A small, cysteine-rich target is awkward to grip: it offers strand edges whose backbone needs hydrogen-bond partners, and hydrophobic patches interspersed with charged groups. A binder has to satisfy all of these in one pose. Here the target is the galaxin-like repeats domain-containing protein of Capitella teleta, possibly just one domain of it, and the binder is an 88-residue miniprotein. All structures and binding outcomes below come from computed models of the complex, not from measurements.

Target: MKSFFALSLICLASAELKNCGSEFFDNDDFMCCNGVVSPRPDCSERVNHECCGTVGFDNGANQCCFGRIQLRQGERENNKCCGEIAFDNAQQMCCHGLVNARPAGDEIDHKCCSGFAFNQLESKCRDGQISPRG

Starting binder: MEVISIILNEDGTVSLKKGKTDLPLEDLKPYYRIDGKRYYIESAEISENDNDNPIVTLTLKNEDDEEITRQMQKGQEYSFNLDEEDDD

Folding the sequences together gives this model.
């Protein structure tokens, strides 16, 4: 008695319609990101579809650094964000929001002096200035 | 000066790391710099985005009490700085 056109109501089941704010969208081809309908990224695994601000992206091939979508650099374990800028921690380091190439020597000796990377065995940092030791 | 990583873990928790060592958030004041001003983490709120993935929304404040928000993605590491110490 209650199949009040249950068929017609849920029917078309589907194309997997969903809401994004006050709008419906086809979840097979689109996704909802912070209230905005965004196309799903092409040529990517659905499990990697993530929101970066209002834009859907492939988190397998890219990374989101505070709203900015950028390609992943280097080995996955080294993919980091320096504020809004993606960098490869094996070759670079983040100093006060600025990406620096790593100096010579071993990573354990790499330090920041304000926005600049240096090797603590060869230099020191005082008052935001790098100077040689010795 | 030390660089730390902040990451949203698979279990929905937030970790601070120096290298591989977890650090308590309460004992540190991580920040990053925008246009010459230091923005310190004021608060962090864990939620789910519109795609049912966990996110962390950071509220950051600078020296002039200007406030911004930033969202962290699960599994993504974000580099922050601690207060700078001079060499002897």
């Amino acid at each position: 008695m209650k199949s009040f056109f249950a068929l017609s109501l849920i029917c078309l089941a589907s194309a997997e319609l969903k809401n994004c704010g006050s709008e419906f969208f086809d979840n097979d081809d689109f996704m909802c990101c912070n209230g905005v309908v965004s196309p799903r990224p092409d040529c990517s695994e659905r499990v990697n579809h993530e929101c970066c601000g209002t834009v859907g992206f492939d988190n397998g091939a890219n990374q989101c650094c505070f709203g900015r979508i950028q390609l992943r650099q280097g080995e996955r374990e080294n993919n980091k964000c320096c504020g809004e800028i993606a960098f490869d921690n094996a070759q670079q380091m983040c100093c006060h929001g600025l990406v620096n190439a790593r100096p010579a020597g071993d990573e354990i000796d790499h330090k920041c002096c304000s926005g600049f990377a240096f090797n603590q065995l060869e230099s020191k940092c005082r008052d935001g200035q790098i100077s040689p030791r010795g | 000066m030390e660089v730390i990583s902040i990451i949203l873990n698979e279990d929905g928790t937030v970790s601070l790391k120096k290298g591989k060592t977890d650090l308590p958030l309460e004992d540190l004041k991580p920040y990053y710099r925008i246009d010459g001003k230091r923005y310190y983490i004021e608060s962090a709120e864990i939620s789910e985005n519109d795609n049912d993935n966990p996110i962390v929304t950071l509220t950051l404040k600078n020296e002039d009490d200007e406030e911004i928000t930033r969202q962290m993605q699960k599994g993504q590491e974000y580099s922050f700085n601690l207060d700078e110490e001079d060499d002897d």

Replacements are always in the binder, and each round builds on, and is compared with, the best design so far.

Round 1 is p.Gln76Asn/p.Ser79Phe/p.Asn81Glu, all in the binder's eighth strand. Gln76 hydrogen-bonds to target Gln63 and the Asn79 backbone, Ser79 pairs backbones with target Cys81 beside Phe87 and Cys94, and Asn81 bonds to the target's His96 backbone. The variant scores below the start. Its placement is uncertain, so the loss cannot be traced to one replacement.

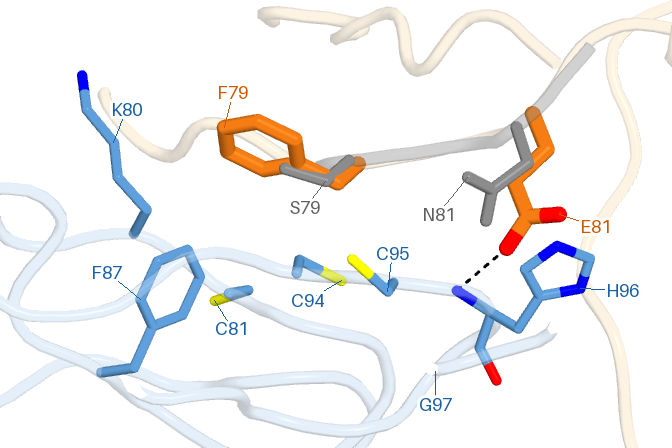
Binder p.Ser79Phe/p.Asn81Glu near target Phe87, Cys94 and His96, with old side chains gray, new ones orange and target residues blue. The close-ups each come from a single predicted structure, whose polar contacts are dashed; the description keeps to bonds found in a majority of the models.

Round 2 tries p.Leu58Ile/p.Glu84Arg/p.Asp86Ala. Leu58 grazes target Phe66, the binder's Glu84 has no lasting partner, and Asp86, in the tail, lies against target Arg126 and bonds to the Asp127 backbone. Computed binding goes down sharply. No reliable pose emerges, and the cause remains unresolved.

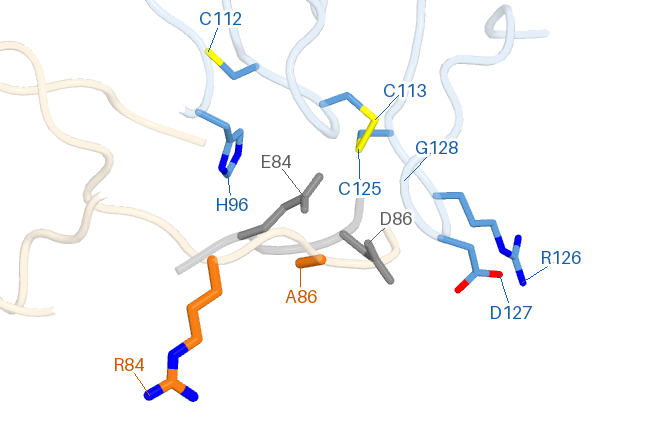
Binder p.Glu84Arg/p.Asp86Ala near target His96, Arg126 and Asp127.

In round 3, p.Ser5Ala/p.Asp50Ser alters a serine that hydrogen-bonds to target Lys80 and a loop aspartate that rests on target Cys32 and bonds to the Asn34 and Gly35 backbone. The pair is predicted to be very harmful. The complex is poorly defined; plausibly serine cannot match a carboxylate at holding that target turn, though Ser5 loses its hydroxyl too.

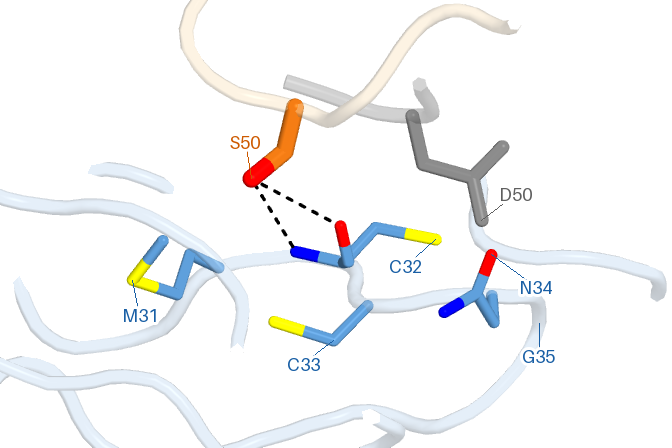
Binder p.Asp50Ser beside target Cys32, Asn34 and Gly35.

Round 4 takes p.Gln76Asn alone, shortening the amide that reaches target Gln63, Asn79 and Cys81. It underperforms in silico. Asn76 bonds to target Asn59 and Arg72 instead, and binder Ser79 loses touch with target Phe87, suggesting that the strand sits less well in this version.

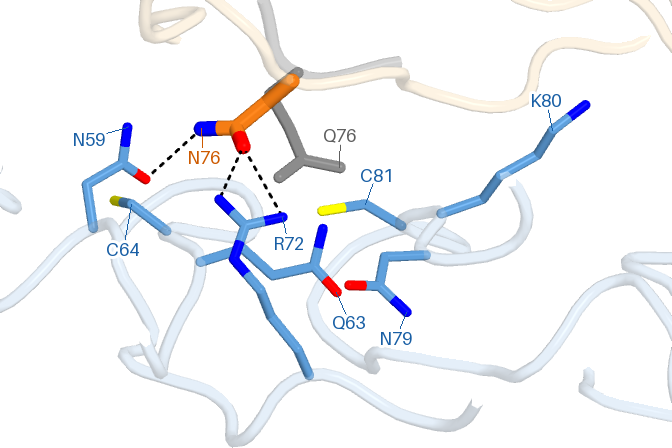
Binder p.Gln76Asn among target Asn59, Gln63, Arg72 and Cys81.

Round 5 puts aromatic rings in the tail with p.Glu84Tyr/p.Asp86His/p.Asp87Trp. Binder Glu84 is unpartnered, Asp86 meets target Arg126 and Asp127, and Asp87 hydrogen-bonds to the target's Cys125 backbone. This scores below the start. With no dependable pose, lost aspartate bonds and added bulk are equally possible explanations.

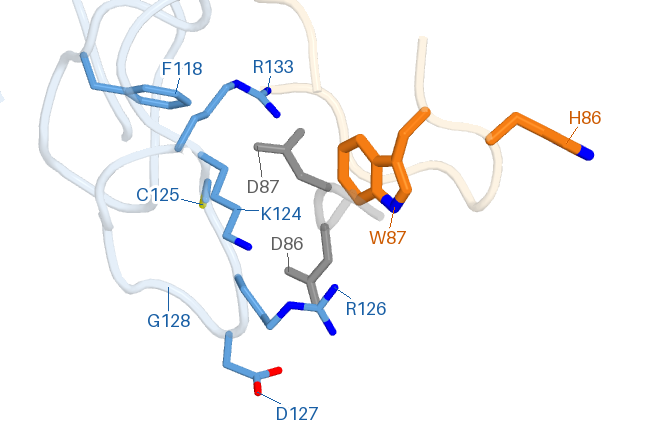
Binder p.Asp86His/p.Asp87Trp, overlaid on the earlier pose, near target Cys125, Arg126 and Asp127.

Round 6 is p.Glu77Leu. This eighth-strand glutamate lies along target Lys80, forms a salt bridge with it and pairs backbones with target Cys81. Computed binding falls steeply. The model cannot settle on a pose. Leucine could still offer backbone pairing and hydrophobic contact, so the missing charge is the likely problem.

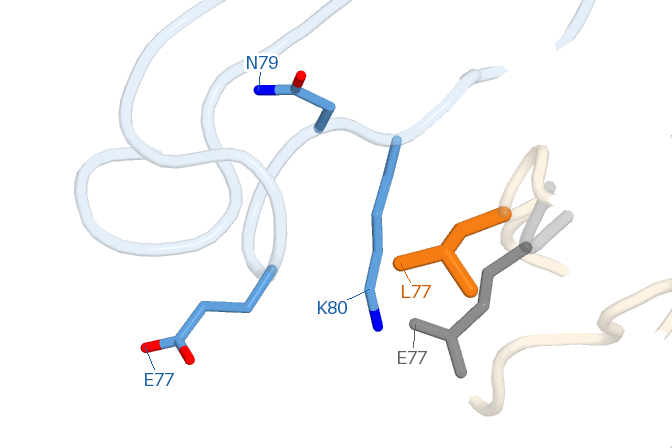
Binder p.Glu77Leu near target Asn79 and Lys80.

Round 7, p.Glu84Asp, shortens a tail residue with no persistent target contact. It is predicted to be harmless but no improvement, and is not kept. Asp84 is just as unengaged, which probably explains the tie, although binder Tyr78 drops its bond to the target's Cys64 backbone.

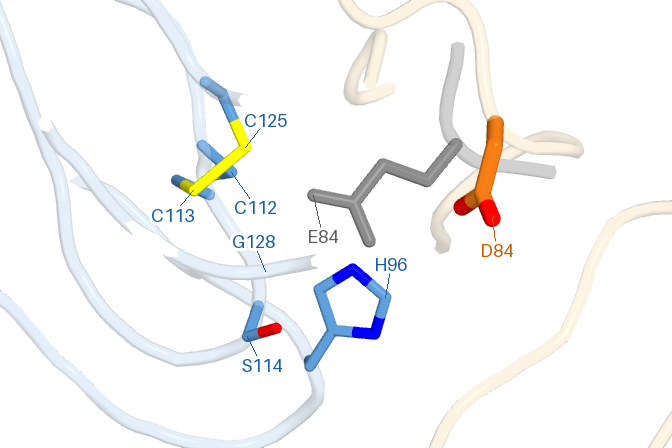
Binder p.Glu84Asp in the vicinity of target His96, Cys112 and Cys125.

Round 8 makes p.Tyr78Glu, where the tyrosine lies against target Phe66 and Cys81 and hydrogen-bonds to the Cys64 backbone. The variant scores far below the start. Its pose is unreliable, but a carboxylate seems a poor substitute for a ring on so hydrophobic a patch.

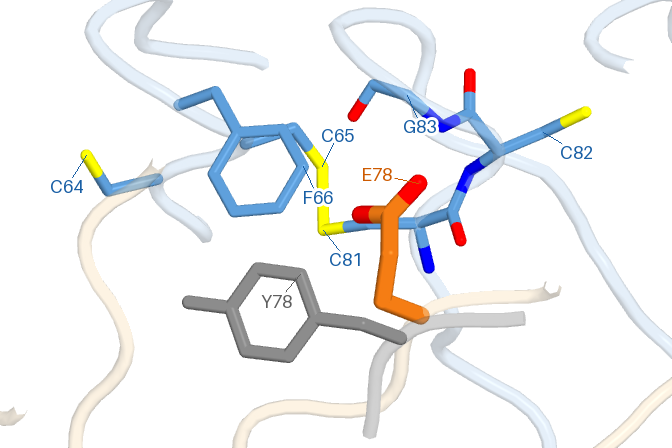
Binder p.Tyr78Glu, overlaid on the earlier pose, beside target Cys64, Phe66 and Cys81.

Round 9 lengthens side chains at both ends with p.Val3Leu/p.Asp87Glu. Val3 brushes target Cys94 and Cys112, while Asp87 bonds to the target's Cys125 backbone. Computed binding goes down. Leu3 settles against target Met93 and Cys94, but Glu87 only skims target Cys125 and Arg133, so lost tail bonds may outweigh the added packing.

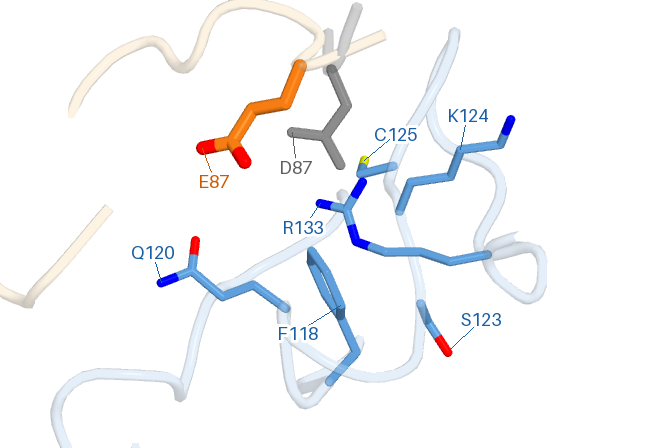
Binder p.Asp87Glu near target Cys125 and Arg133.

Round 10 combines p.Tyr31Ser/p.Arg70Phe/p.Ser79Arg. Tyr31 touches and hydrogen-bonds to target His96, Arg70 lies on target Phe66 and salt-bridges target Glu84, and Ser79 faces target Phe87 and Cys94. The set underperforms badly in silico. There is no trustworthy pose; removing a salt bridge and placing a charge on a hydrophobic patch are both suspects.

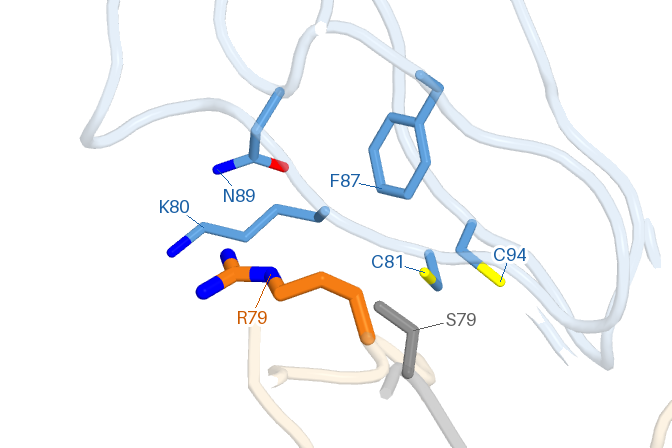
Binder p.Ser79Arg near target Lys80, Phe87 and Cys94.

Round 11 is p.Asp88Glu, at the binder's C-terminal residue, which has no regular partner. Computed binding is essentially unchanged, and the start stays in place. Glu88 finds no partner either, as expected of a loose chain end.

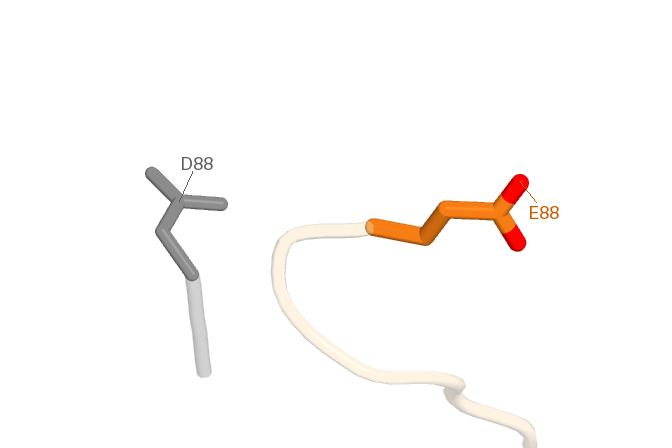
Binder p.Asp88Glu, with the old binder overlaid on the new pose and no target residue close enough to draw.

Round 12 tests p.Arg70Phe/p.Gln76Leu/p.Asp88Glu. Arg70 engages target Phe66 and Glu84, Gln76 bonds to target Gln63 and the Asn79 backbone, and Asp88 is free. The combination is predicted to be very harmful. The binder's position is ill-defined. Since p.Asp88Glu alone is neutral, the loss of polar groups at 70, 76 or both is the likelier cause.

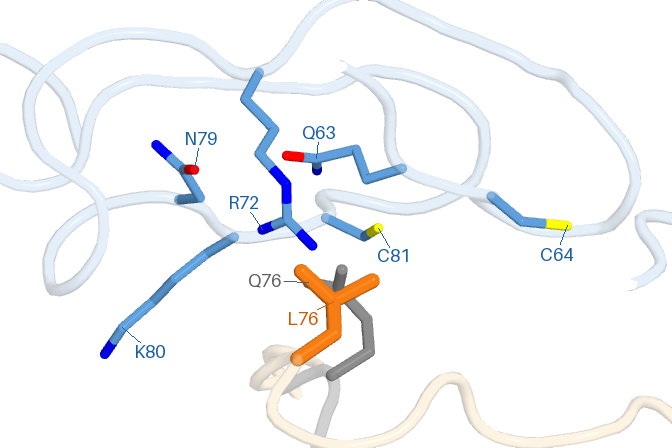
Binder p.Gln76Leu among target Gln63, Asn79 and Cys81.

Round 13 brings p.Gln76Val/p.Tyr78Ala/p.Asp87Gln, replacing the amide at target Gln63, the ring on target Phe66 and Cys81, and the aspartate at target Cys125. It scores far below the start. No convincing pose results. Stripping the eighth strand of both an amide and a ring could account for this, but neither is isolated here.

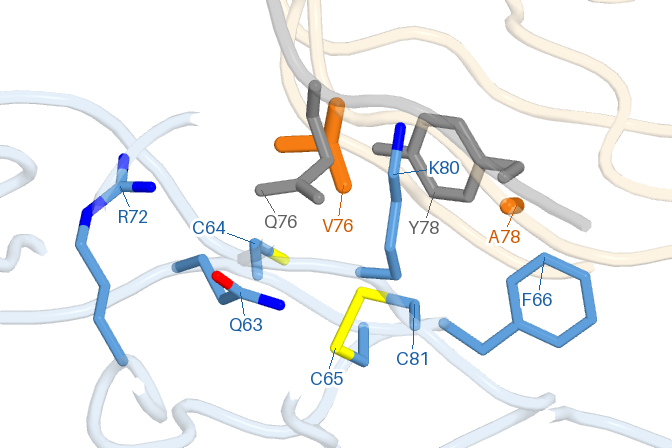
Binder p.Gln76Val/p.Tyr78Ala near target Gln63, Phe66 and Cys81.

Round 14 is p.Asn53Asp/p.Ser79Phe/p.Asn81Glu. Asn53, in the sixth strand, hydrogen-bonds to target Glu50, Ser79 sits at target Cys81, Phe87 and Cys94, and Asn81 meets target His96. Computed binding goes up, and all three replacements are carried forward.

Phe79 keeps the backbone pairing with target Cys81 and spreads over Lys80, Phe87 and Cys94, while Glu81 hydrogen-bonds to the target's His96 side chain. Binder Leu58 now rests on target Phe66. In exchange, Asp53 sits near the like charge of target Glu50, binder Ser5 and Asp86 lose hydrogen bonds, and Tyr31 no longer leans on target His96. Better hydrophobic coverage at 79 is an attractive explanation, but no replacement earns sole credit, and the same 79/81 pair scores below the start alongside p.Gln76Asn in round 1.

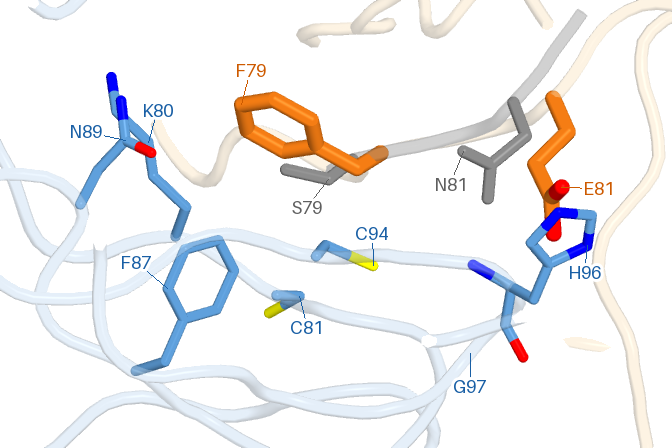
Binder p.Ser79Phe/p.Asn81Glu with target Lys80, Phe87, Cys94 and His96.

Round 15 makes p.Arg70Leu, at the seventh-strand arginine spanning target Phe66 and Glu84. It scores far below the best design so far. The pose becomes uncertain. Leucine might cover the target's ring but cannot pair with its carboxylate, which points to the salt bridge and fits both earlier variants carrying Phe70.

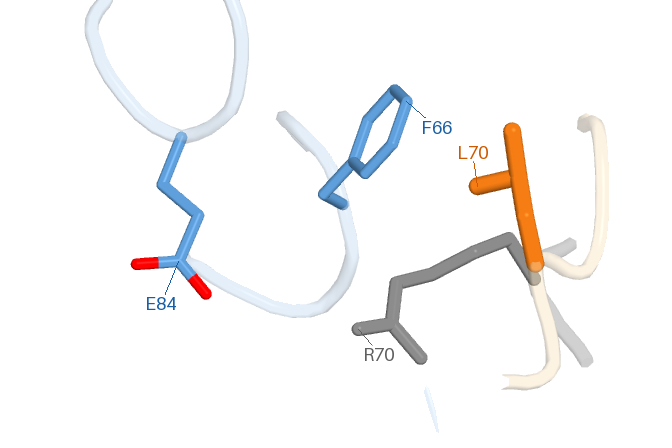
Binder p.Arg70Leu beside target Phe66 and Glu84.

Round 16 pairs p.Lys20Glu/p.Arg33Val. Lys20 is in a loop without stable target contacts, and Arg33, in the fourth strand, touches and hydrogen-bonds to target His96. The variant outperforms its parent in silico and becomes the best design so far. Val33 keeps the contact without the hydrogen bond, and Glu20 stays unengaged. A compact, strand-favoring valine may suit the spot, or the shift in charge may help; the contacts do not decide it.

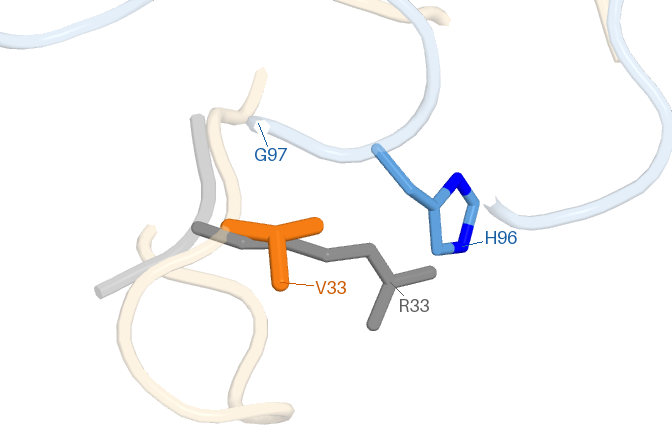
Binder p.Arg33Val next to target His96 and Gly97.

Round 17 is p.Gln73Tyr. At this stage the loop glutamine hydrogen-bonds to target Glu50 and nestles against target Phe57 and Cys64. Computed binding drops heavily. Tyr73 reaches target Cys52 and Cys64 and bonds to the Gly53 backbone, and binder Gln76 gains contact with target Gln63. However, binder Arg70 loses its salt bridge, Leu58 leaves target Phe66, and Gln76 releases the target's Asn79 backbone. The larger ring apparently disturbs its neighbors.

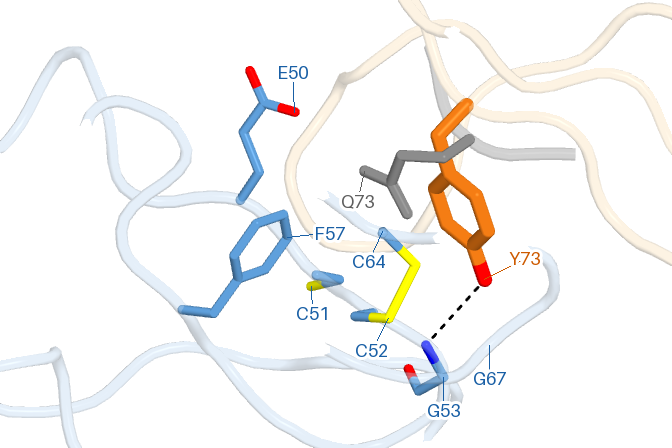
Binder p.Gln73Tyr among target Glu50, Cys52, Gly53, Phe57 and Cys64.

Round 18 tries p.Asn51Leu/p.Arg70Trp. Asn51, in a loop, hydrogen-bonds to the target's His49 backbone, and Arg70 holds target Phe66 and Glu84. The pair is predicted to be very harmful. No pose can be trusted. The outcome matches every other removal of Arg70, so it says little about Leu51.

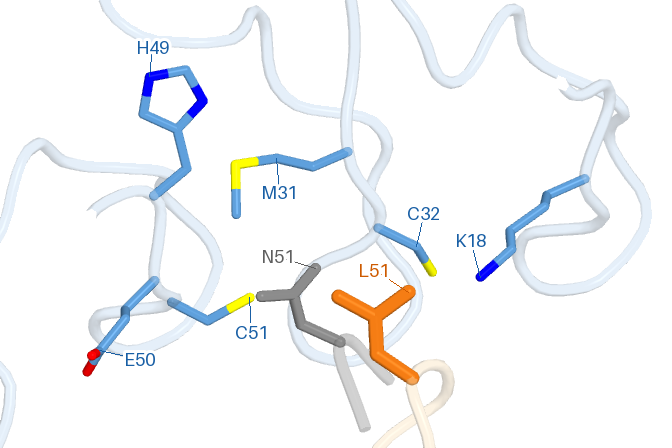
Binder p.Asn51Leu, overlaid on the earlier pose, near target Met31, His49 and Glu50.

Round 19 applies p.Gln76Asn to the current binder, where Gln76 still bonds to target Gln63 and the Asn79 backbone and touches Cys81. It scores above the best design so far and is kept. Asn76 bonds to and lies against target Gln63, retains the Cys81 contact and bonds to the Cys64 backbone, while binder Tyr78 gives up its own bond there and its contact with target Cys65. In round 4 this asparagine turns toward other partners, so the intervening replacements presumably position the strand to suit a shorter amide.

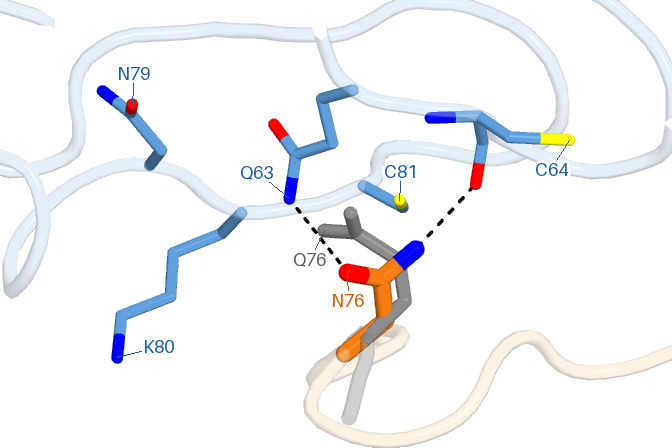
Binder p.Gln76Asn with target Gln63, Cys64 and Cys81.

The overall best design therefore carries p.Lys20Glu/p.Arg33Val/p.Asn53Asp/p.Gln76Asn/p.Ser79Phe/p.Asn81Glu. It scores far above the start, and its interface is predicted with confidence.

Final binder: MEVISIILNEDGTVSLKKGETDLPLEDLKPYYVIDGKRYYIESAEISENDNDDPIVTLTLKNEDDEEITRQMQKGNEYFFELDEEDDD

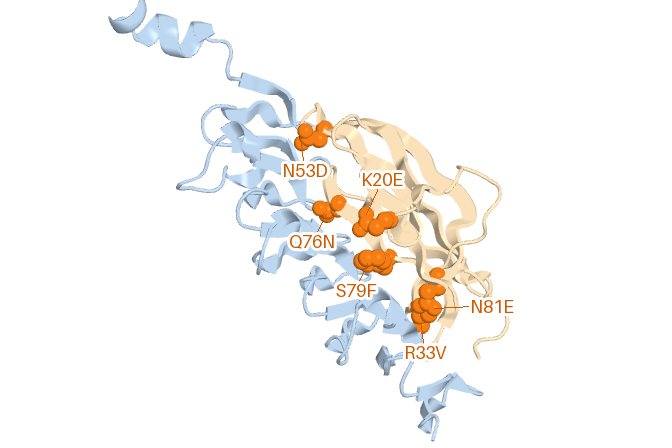
The whole final complex, with the target pale blue, the binder pale orange and side chains that differ from the start as orange spheres.

The predictions favor a binder strand paired with the backbone of target Cys81 and carrying matched side chains: an amide at 76 for target Gln63, an acid at 77 for target Lys80, and a ring at 78 for target Phe66 and Cys81. The preferred amide length depends on the rest of the design. Phe79 over target Phe87 and Cys94, and Glu81 and Val33 at target His96, belong to the favored design, though each arrives with other replacements.

Around that strand, the models favor binder Arg70 bridging target Phe66 and Glu84, and glutamine at 73 near target Glu50 and Phe57. Binder Asp50 and Asn51 supply polar partners for the target's backbone, with less direct evidence for each. The changes to avoid, on these predictions, are trading the charges at 70 or 77 for hydrophobes, putting an acid at 78, and crowding 73 with tyrosine. Conservative swaps at the unengaged tail positions 84 and 88 bring no computed gain.